# Tuning a nanobody against an ATP-binding protein

The starting design was a nanobody modelled against an ATP-binding protein from Actinomycetes, with all three CDR loops touching a site made of helices and loops.

Target sequence: MTQPTTKILVLCGAAGVGKSTTAYEVSHQLGRADVPHALLDTDQLDQVHPWPPSGLGPSELSRRNLAALWTNLAGVGHTRLILTGVFVALAEELAWIVDAVPGADVTSVRLTADVPTLEHRVRRREIGSGAADQLARTLRQHEALGHPEPPGTTVIDTTGRAVTSVASEVVGVWLGGGGR

Starting nanobody: QVQLQESGGGLVQAGGSLTLSCAVSGLTFRYYEIGWFRQAPGKEREFVAAIGPSGKTTYYTDSVKGRFTISRDNAKNTVFLQMNSLKPEDTAVYYCAALRLSSHSNIYSESDYHYWGQGTQVTVSS

The predicted pose of the binder on its target:
Amino acid sequence: MTQPTTKILVLCGAAGVGKSTTAYEVSHQLGRADVPHALLDTDQLDQVHPWPPSGLGPSELSRRNLAALWTNLAGVGHTRLILTGVFVALAEELAWIVDAVPGADVTSVRLTADVPTLEHRVRRREIGSGAADQLARTLRQHEALGHPEPPGTTVIDTTGRAVTSVASEVVGVWLGGGGR
Amino acid sequence: QVQLQESGGGLVQAGGSLTLSCAVSGLTFRYYEIGWFRQAPGKEREFVAAIGPSGKTTYYTDSVKGRFTISRDNAKNTVFLQMNSLKPEDTAVYYCAALRLSSHSNIYSESDYHYWGQGTQVTVSS
């Protein structure tokens, strides 16, 4: 029997850019519109110590866990999935995501912000002994940006914008582009 | 089929210099931080130096600061380690390694590096 096409939103950006907050607002807006979906933070797919697990490539644990989680979500009838992740090397990350969820129609969105905004957001969010480490990681991830994204990736600058406005734009990209 | 291939090792007198090279293929080089590690006989492998994706940010272990310089050429997918004022204590197998940026990455920790070269021997005679 023909299965409905799985539709995936990949919402990515440097740590501290606000991608989780934006994803929760996207999920909230979709819920108000009665659009069924699941939301997964890919950081939870490989949050282990030590990392990476011995004998696996950099995305293999995440790929296995995503495949298993999607089997269960699809089993209860879901066809739309929101994934969040840092994903600086987006083309490589999209490849393992498609391996985990074969046949998915993937829409990718990268959230960006200027350095002062990233620093402010990290400092507001990080209250423990890890704050300096988190800021250093955020800045290294930001340093890696500035190259073309894979074709079809939408880049949204969040500097000075409300989360509700950013989330509305993301919903528009995903449902407007995928509404066909 | 990611490959990292070190070259430039050899025998050198104390106080001398060597330049190590690491040629990287099979990945999108600009998304990776590159590190150099070394392992002396009977010792655990240790961090030496690392360089950020654009080449602007560099990191060194204390014992090599002021003597070693890491750089990268993103057009040639190559990282260099210029080693000056070499000491017998610098004798080791030197490995390059690649780290894809993630929310978990620690540039100093060898366990966080995804891909490794085969190593090149540096021997510093007194």

CDR1 rested on target V88, A89 and H147 and formed a salt bridge with R140. CDR2 met target E143 and A144, while CDR3 reached W51, Q141 and the acidic D43, D46, E92 and E93. Numbering runs sequentially along each chain rather than following an antibody scheme, and every mutation is in the nanobody.

All structures and binding changes here were computed by a predictive model, not measured.

## Trial 1: P53→I + S54→T + H104→N

P53 lay against target A144, S54 hydrogen-bonded to target E143, and H104 hydrogen-bonded to target D46 while touching Q47 and W51. Replacing them was predicted to be deleterious relative to the start. The variant could not be placed reliably, so the loss of histidine's ring packing is only a possible cause.

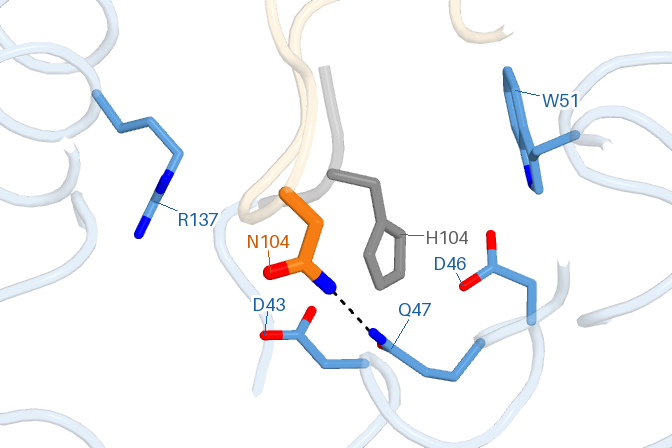
H104→N near target D46, Q47 and W51, with the old side chain gray, the new one orange and target residues blue. The close-ups each come from a single predicted structure, whose polar contacts are dashed; the text counts only contacts that most of the models share.

## Trial 2: Y32→S + G52→A

Y32 only grazed target E92, as G52 did target E143. This pair was predicted to be deleterious and gave no dependable binding geometry. Such faint contacts do not explain the result, though both residues may help shape their loops.

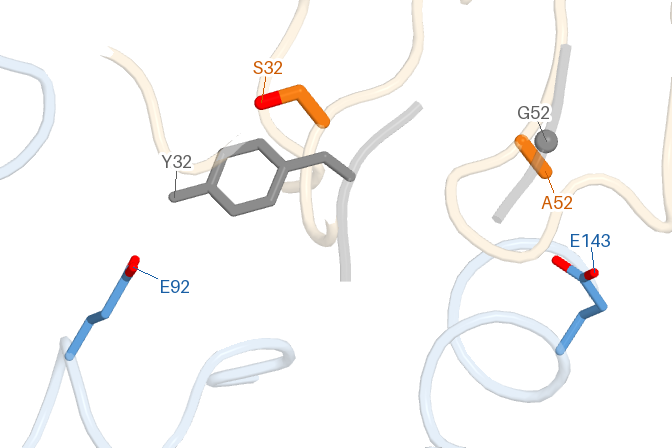
Y32→S and G52→A with target E92 and E143.

## Trial 3: Y31→L + P53→I + S105→Q

Y31 covered target V88 and A89, P53 met target A144, and S105 brushed target R137 and R140. The prediction was deleterious, leaving the starting design in place. The new contacts were uncertain, but leucine may have covered the nonpolar patch less well than an aromatic ring.

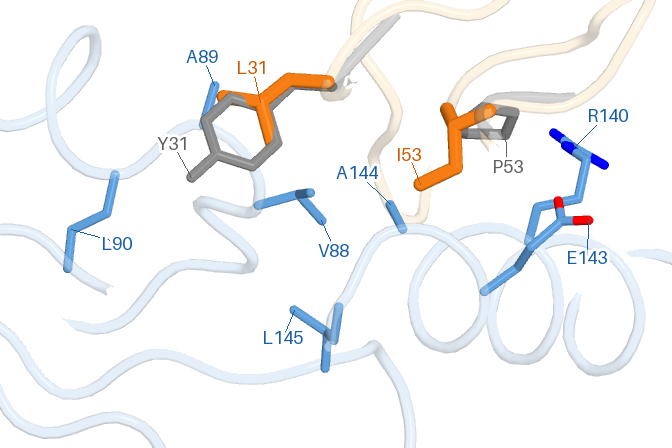
Y31→L and P53→I, laid onto the earlier design's pose, near target V88, A89 and A144.

## Trial 4: T57→Y + S102→R + H114→Q

T57 hydrogen-bonded to target E143, S102 made a backbone hydrogen bond with target Q141, and H114 leaned on target W51 and P58. Together, the mutations were predicted to be beneficial, and the variant became the best design so far.

Y57 spread across target L139, R140 and E143, and Q114 met target W51 and P52. R102 kept the backbone bond, adding a salt bridge to target D46 and packing against W51. Broader packing and the new charge pair probably outweighed losses such as binder H104's bond to target D46, although no single mutation can be credited.

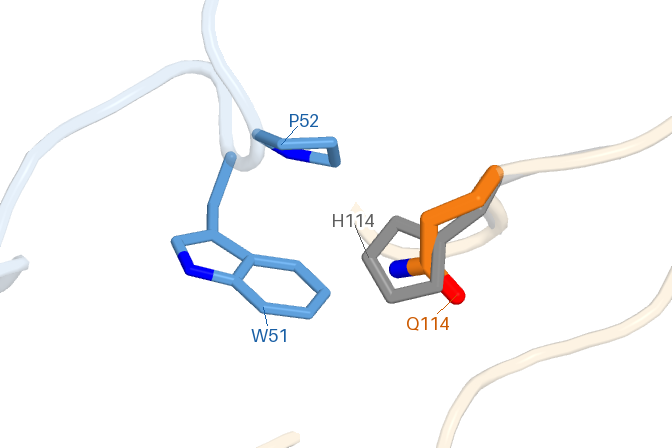
H114→Q beside target W51 and P52, with the old binder laid onto the new pose.

## Trial 5: R100→P + R102→I + S111→D

Both arginines touched target W51, with R100 pairing with target E92 and E93, and R102 with target D46. S111 skimmed target H49. Against the best design so far, this set was predicted to be strongly deleterious. No trustworthy placement emerged, but removing two positive charges and adding a negative one likely suited this acidic surface poorly.

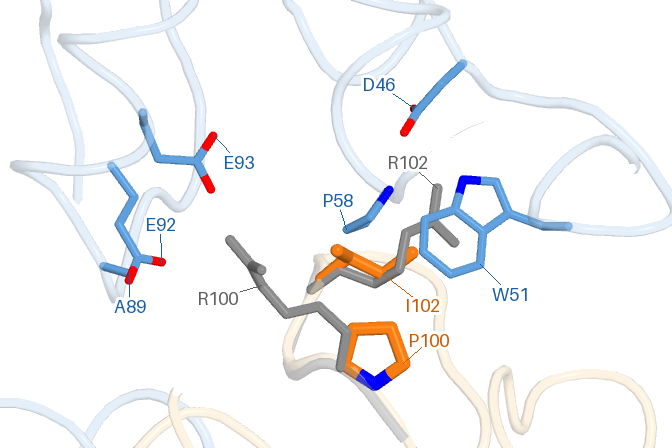
R102→I and R100→P among target D46, W51, E92 and E93.

## Trial 6: P53→Y + R100→V

P53 contacted target A144, while R100 lay on target W51 and formed salt bridges with E92 and E93. The change was predicted to be deleterious, with the complex left uncertain. Valine cannot form those bridges, and tyrosine may have been too bulky beside the target helix.

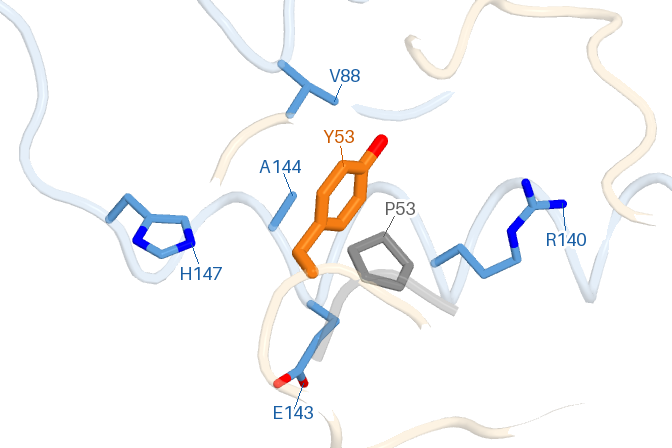
P53→Y near target E143, A144 and H147.

## Trial 7: P53→V + S54→T

In the best design so far, P53 sat on target A144 and S54 only just reached target E143. The two mutations were predicted to be beneficial and were carried forward.

V53 retained the A144 contact, and T54 packed against target E143 with side-chain and backbone hydrogen bonds. This closer fit may have offset losses elsewhere, including binder R100's bridge to target E93. S54→T also appeared in trial 1, suggesting that its companions or the earlier background caused that setback.

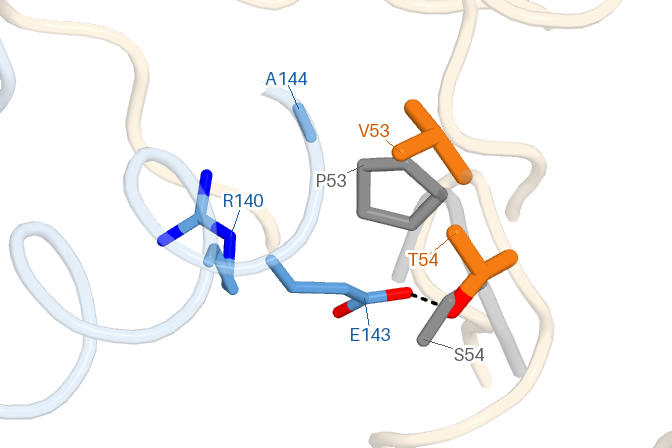
P53→V and S54→T beside target R140, E143 and A144.

## Trial 8: L101→A + I107→V

L101 nestled against target V88 and Q141, and I107 against target R140. Shortening both was predicted to be deleterious. V107 still reached R140, but A101 kept only V88, and binder R102 lost its bridge to target D46. Alanine probably left space that leucine had filled.

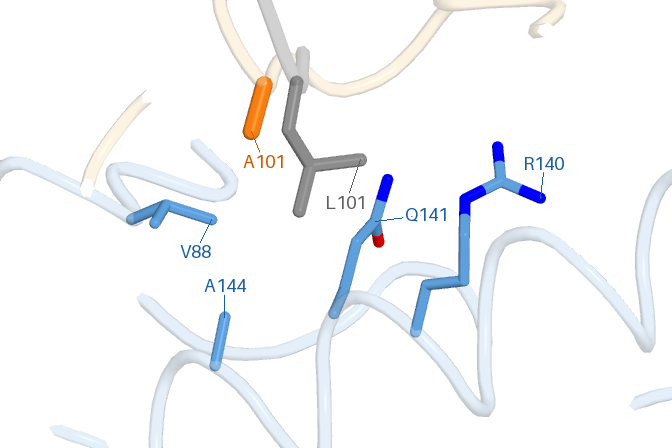
L101→A with target V88, R140, Q141 and A144.

## Trial 9: K56→N + R102→K

K56 rested on target E143, and R102 engaged target D46, W51 and Q141. These substitutions were predicted to be deleterious. Yet K102 preserved arginine's interactions, and N56 added a hydrogen bond to E143. Binder R100 left target W51, but the contacts offer no clear explanation.

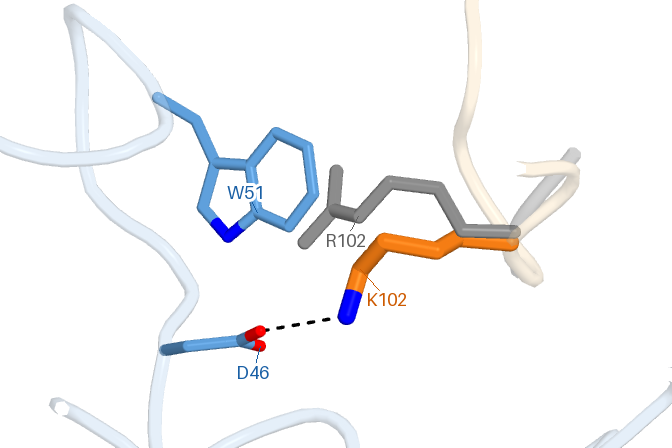
R102→K beside target D46 and W51.

## Trial 10: L101→N + S111→Q

L101 touched target V88 and Q141, while S111 lay at the fringe of target H49. The predicted effect was deleterious. Q111 remained peripheral, and N101 lost Q141, as alanine had. Both results suggest that position 101 needs leucine's nonpolar bulk, although neither trial changed it alone.

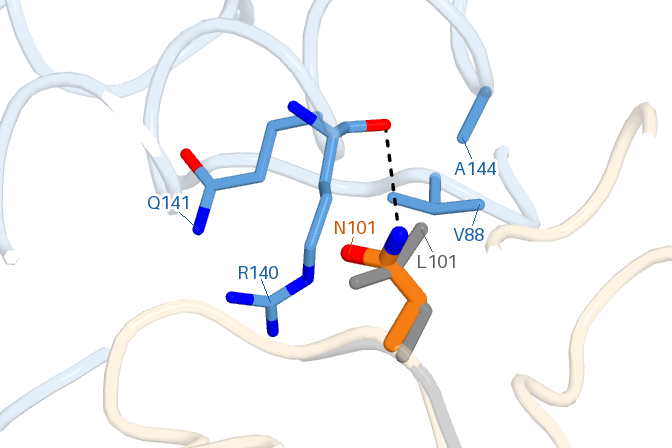
L101→N near target V88 and Q141.

## Trial 11: Y31→V + R102→V

Y31 spanned target V88, A89 and E92, and R102 linked target D46, W51 and Q141. The double valine variant was predicted to be strongly deleterious. V31 retained only A89, and V102 only W51. The short, branched side chains apparently lacked the reach, and at position 102 the charge, to replace the originals.

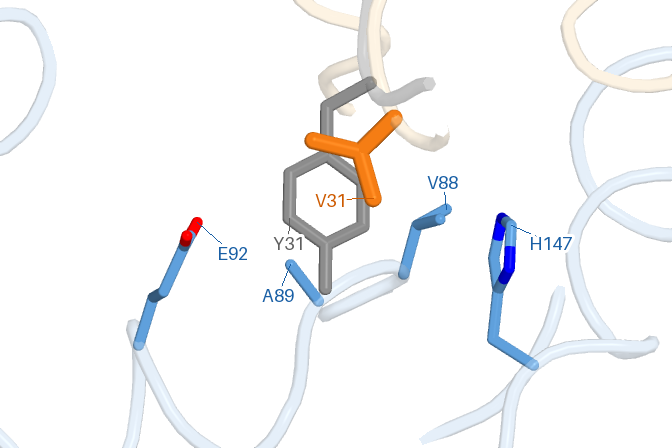
Y31→V with target V88, A89, E92 and H147.

## Trial 12: E33→D + S111→M

E33 formed a salt bridge with target R140, whereas S111 scarcely met target H49. This combination was predicted to be beneficial and became the best design so far.

D33 kept the bridge with a shorter side chain, and M111 packed against H49. Binder Y59 and L101 gained contacts with target R140, although binder R30 and V53 lost their packing. Methionine's flexible nonpolar reach, a closer fit around R140, or both may have helped.

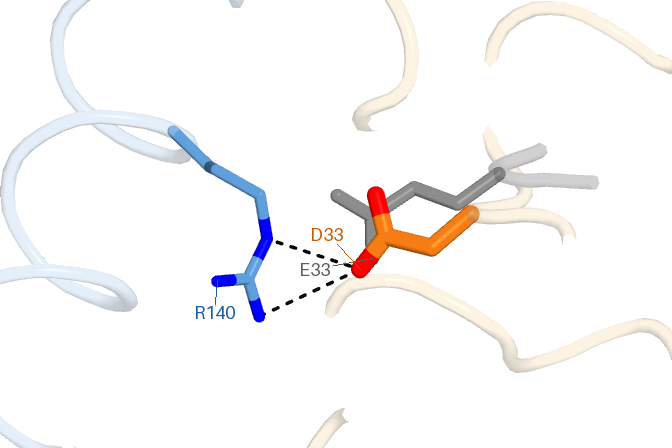
E33→D beside target R140.

## Trial 13: Y57→W + R100→E + N106→F

Y57 lay across target L139, R140 and E143, and N106 touched target D133. R100 contacted target W51 and P58 and paired with E92. The trio was predicted to be strongly deleterious, and no reliable complex emerged. Repulsion between the new glutamate and target E92 is plausible, but the larger aromatic groups may also have contributed.

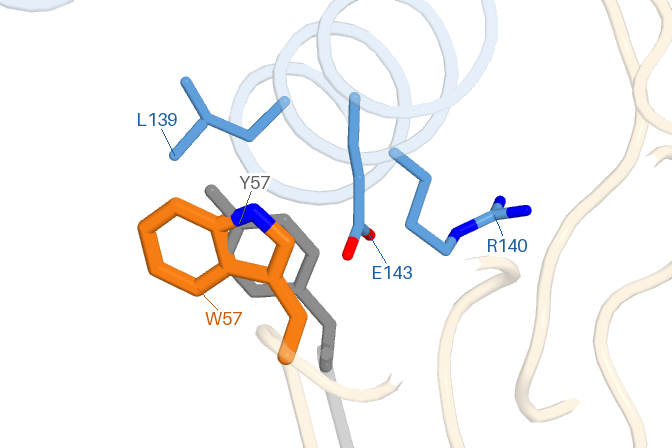
Y57→W near target L139, R140 and E143.

## Trial 14: Y31→P + Y59→D + L101→I

Y31 met target A89 and E92, Y59 touched target A136 and hydrogen-bonded to R140, and L101 fitted against target V88, R140 and Q141. A strongly deleterious effect was predicted. P31 touched V88 and A89, D59 had no stable partner, and I101 retained only V88. Thinner packing around target R140 was a likely cause.

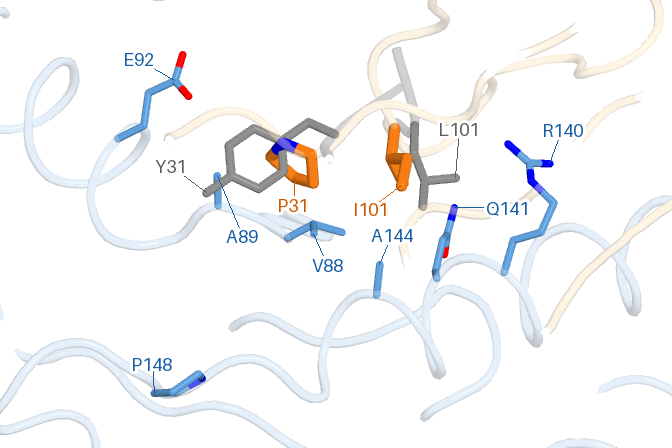
L101→I and Y31→P among target V88, A89, R140 and Q141.

## Trial 15: Y57→W + Y108→M + Y115→V

Y57 covered target L139, R140 and E143, while Y108 and Y115 grazed target D133 and P52, respectively. Exchanging these tyrosines was predicted to be strongly deleterious. W57 lost E143, and neither M108 nor V115 held a lasting contact. Binder H104 also lost interactions with target D43 and Q47, hinting that the CDR3 tyrosines supported their loop.

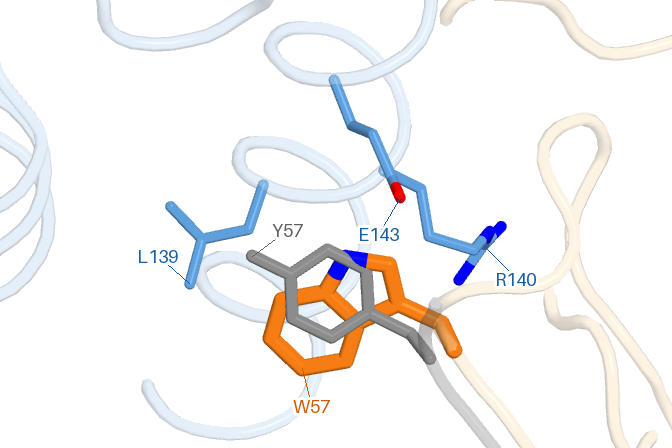
Y57→W with target L139, R140 and E143.

## The best design and what the target favors

The overall best came from trial 12 and carried E33→D + P53→V + S54→T + T57→Y + S102→R + S111→M + H114→Q. Together these were predicted to be strongly beneficial relative to the start, with moderate confidence in the modelled interface.

Final nanobody: QVQLQESGGGLVQAGGSLTLSCAVSGLTFRYYDIGWFRQAPGKEREFVAAIGVTGKYTYYTDSVKGRFTISRDNAKNTVFLQMNSLKPEDTAVYYCAALRLRSHSNIYSEMDYQYWGQGTQVTVSS

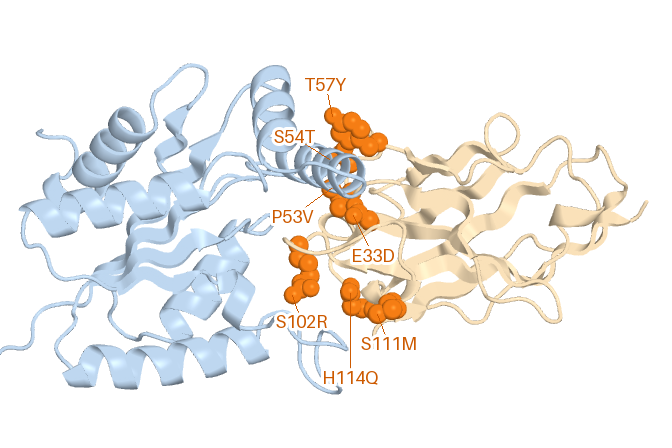
The final complex, with the target pale blue, the binder pale orange and side chains that differ from the start as orange spheres.

The predictions favored arginines at binder positions 100 and 102, pairing with target E92 and D46 while packing against W51. Around target R140, they favored a short acidic side chain at binder position 33, tyrosines at 57 and 59, and leucine at 101. Binder T54 and K56 complemented target E143, aromatic Y31 covered target A89, and M111 and Q114 reached the target's H49–P52 stretch.

Because mutations came in groups, these individual preferences remain inferences. The predictions argued against removing or reversing the CDR3 positive charges, shrinking or reshaping binder L101, replacing Y31 with smaller residues, and enlarging Y57 to tryptophan. They also cautioned against treating tyrosines with little target contact as expendable.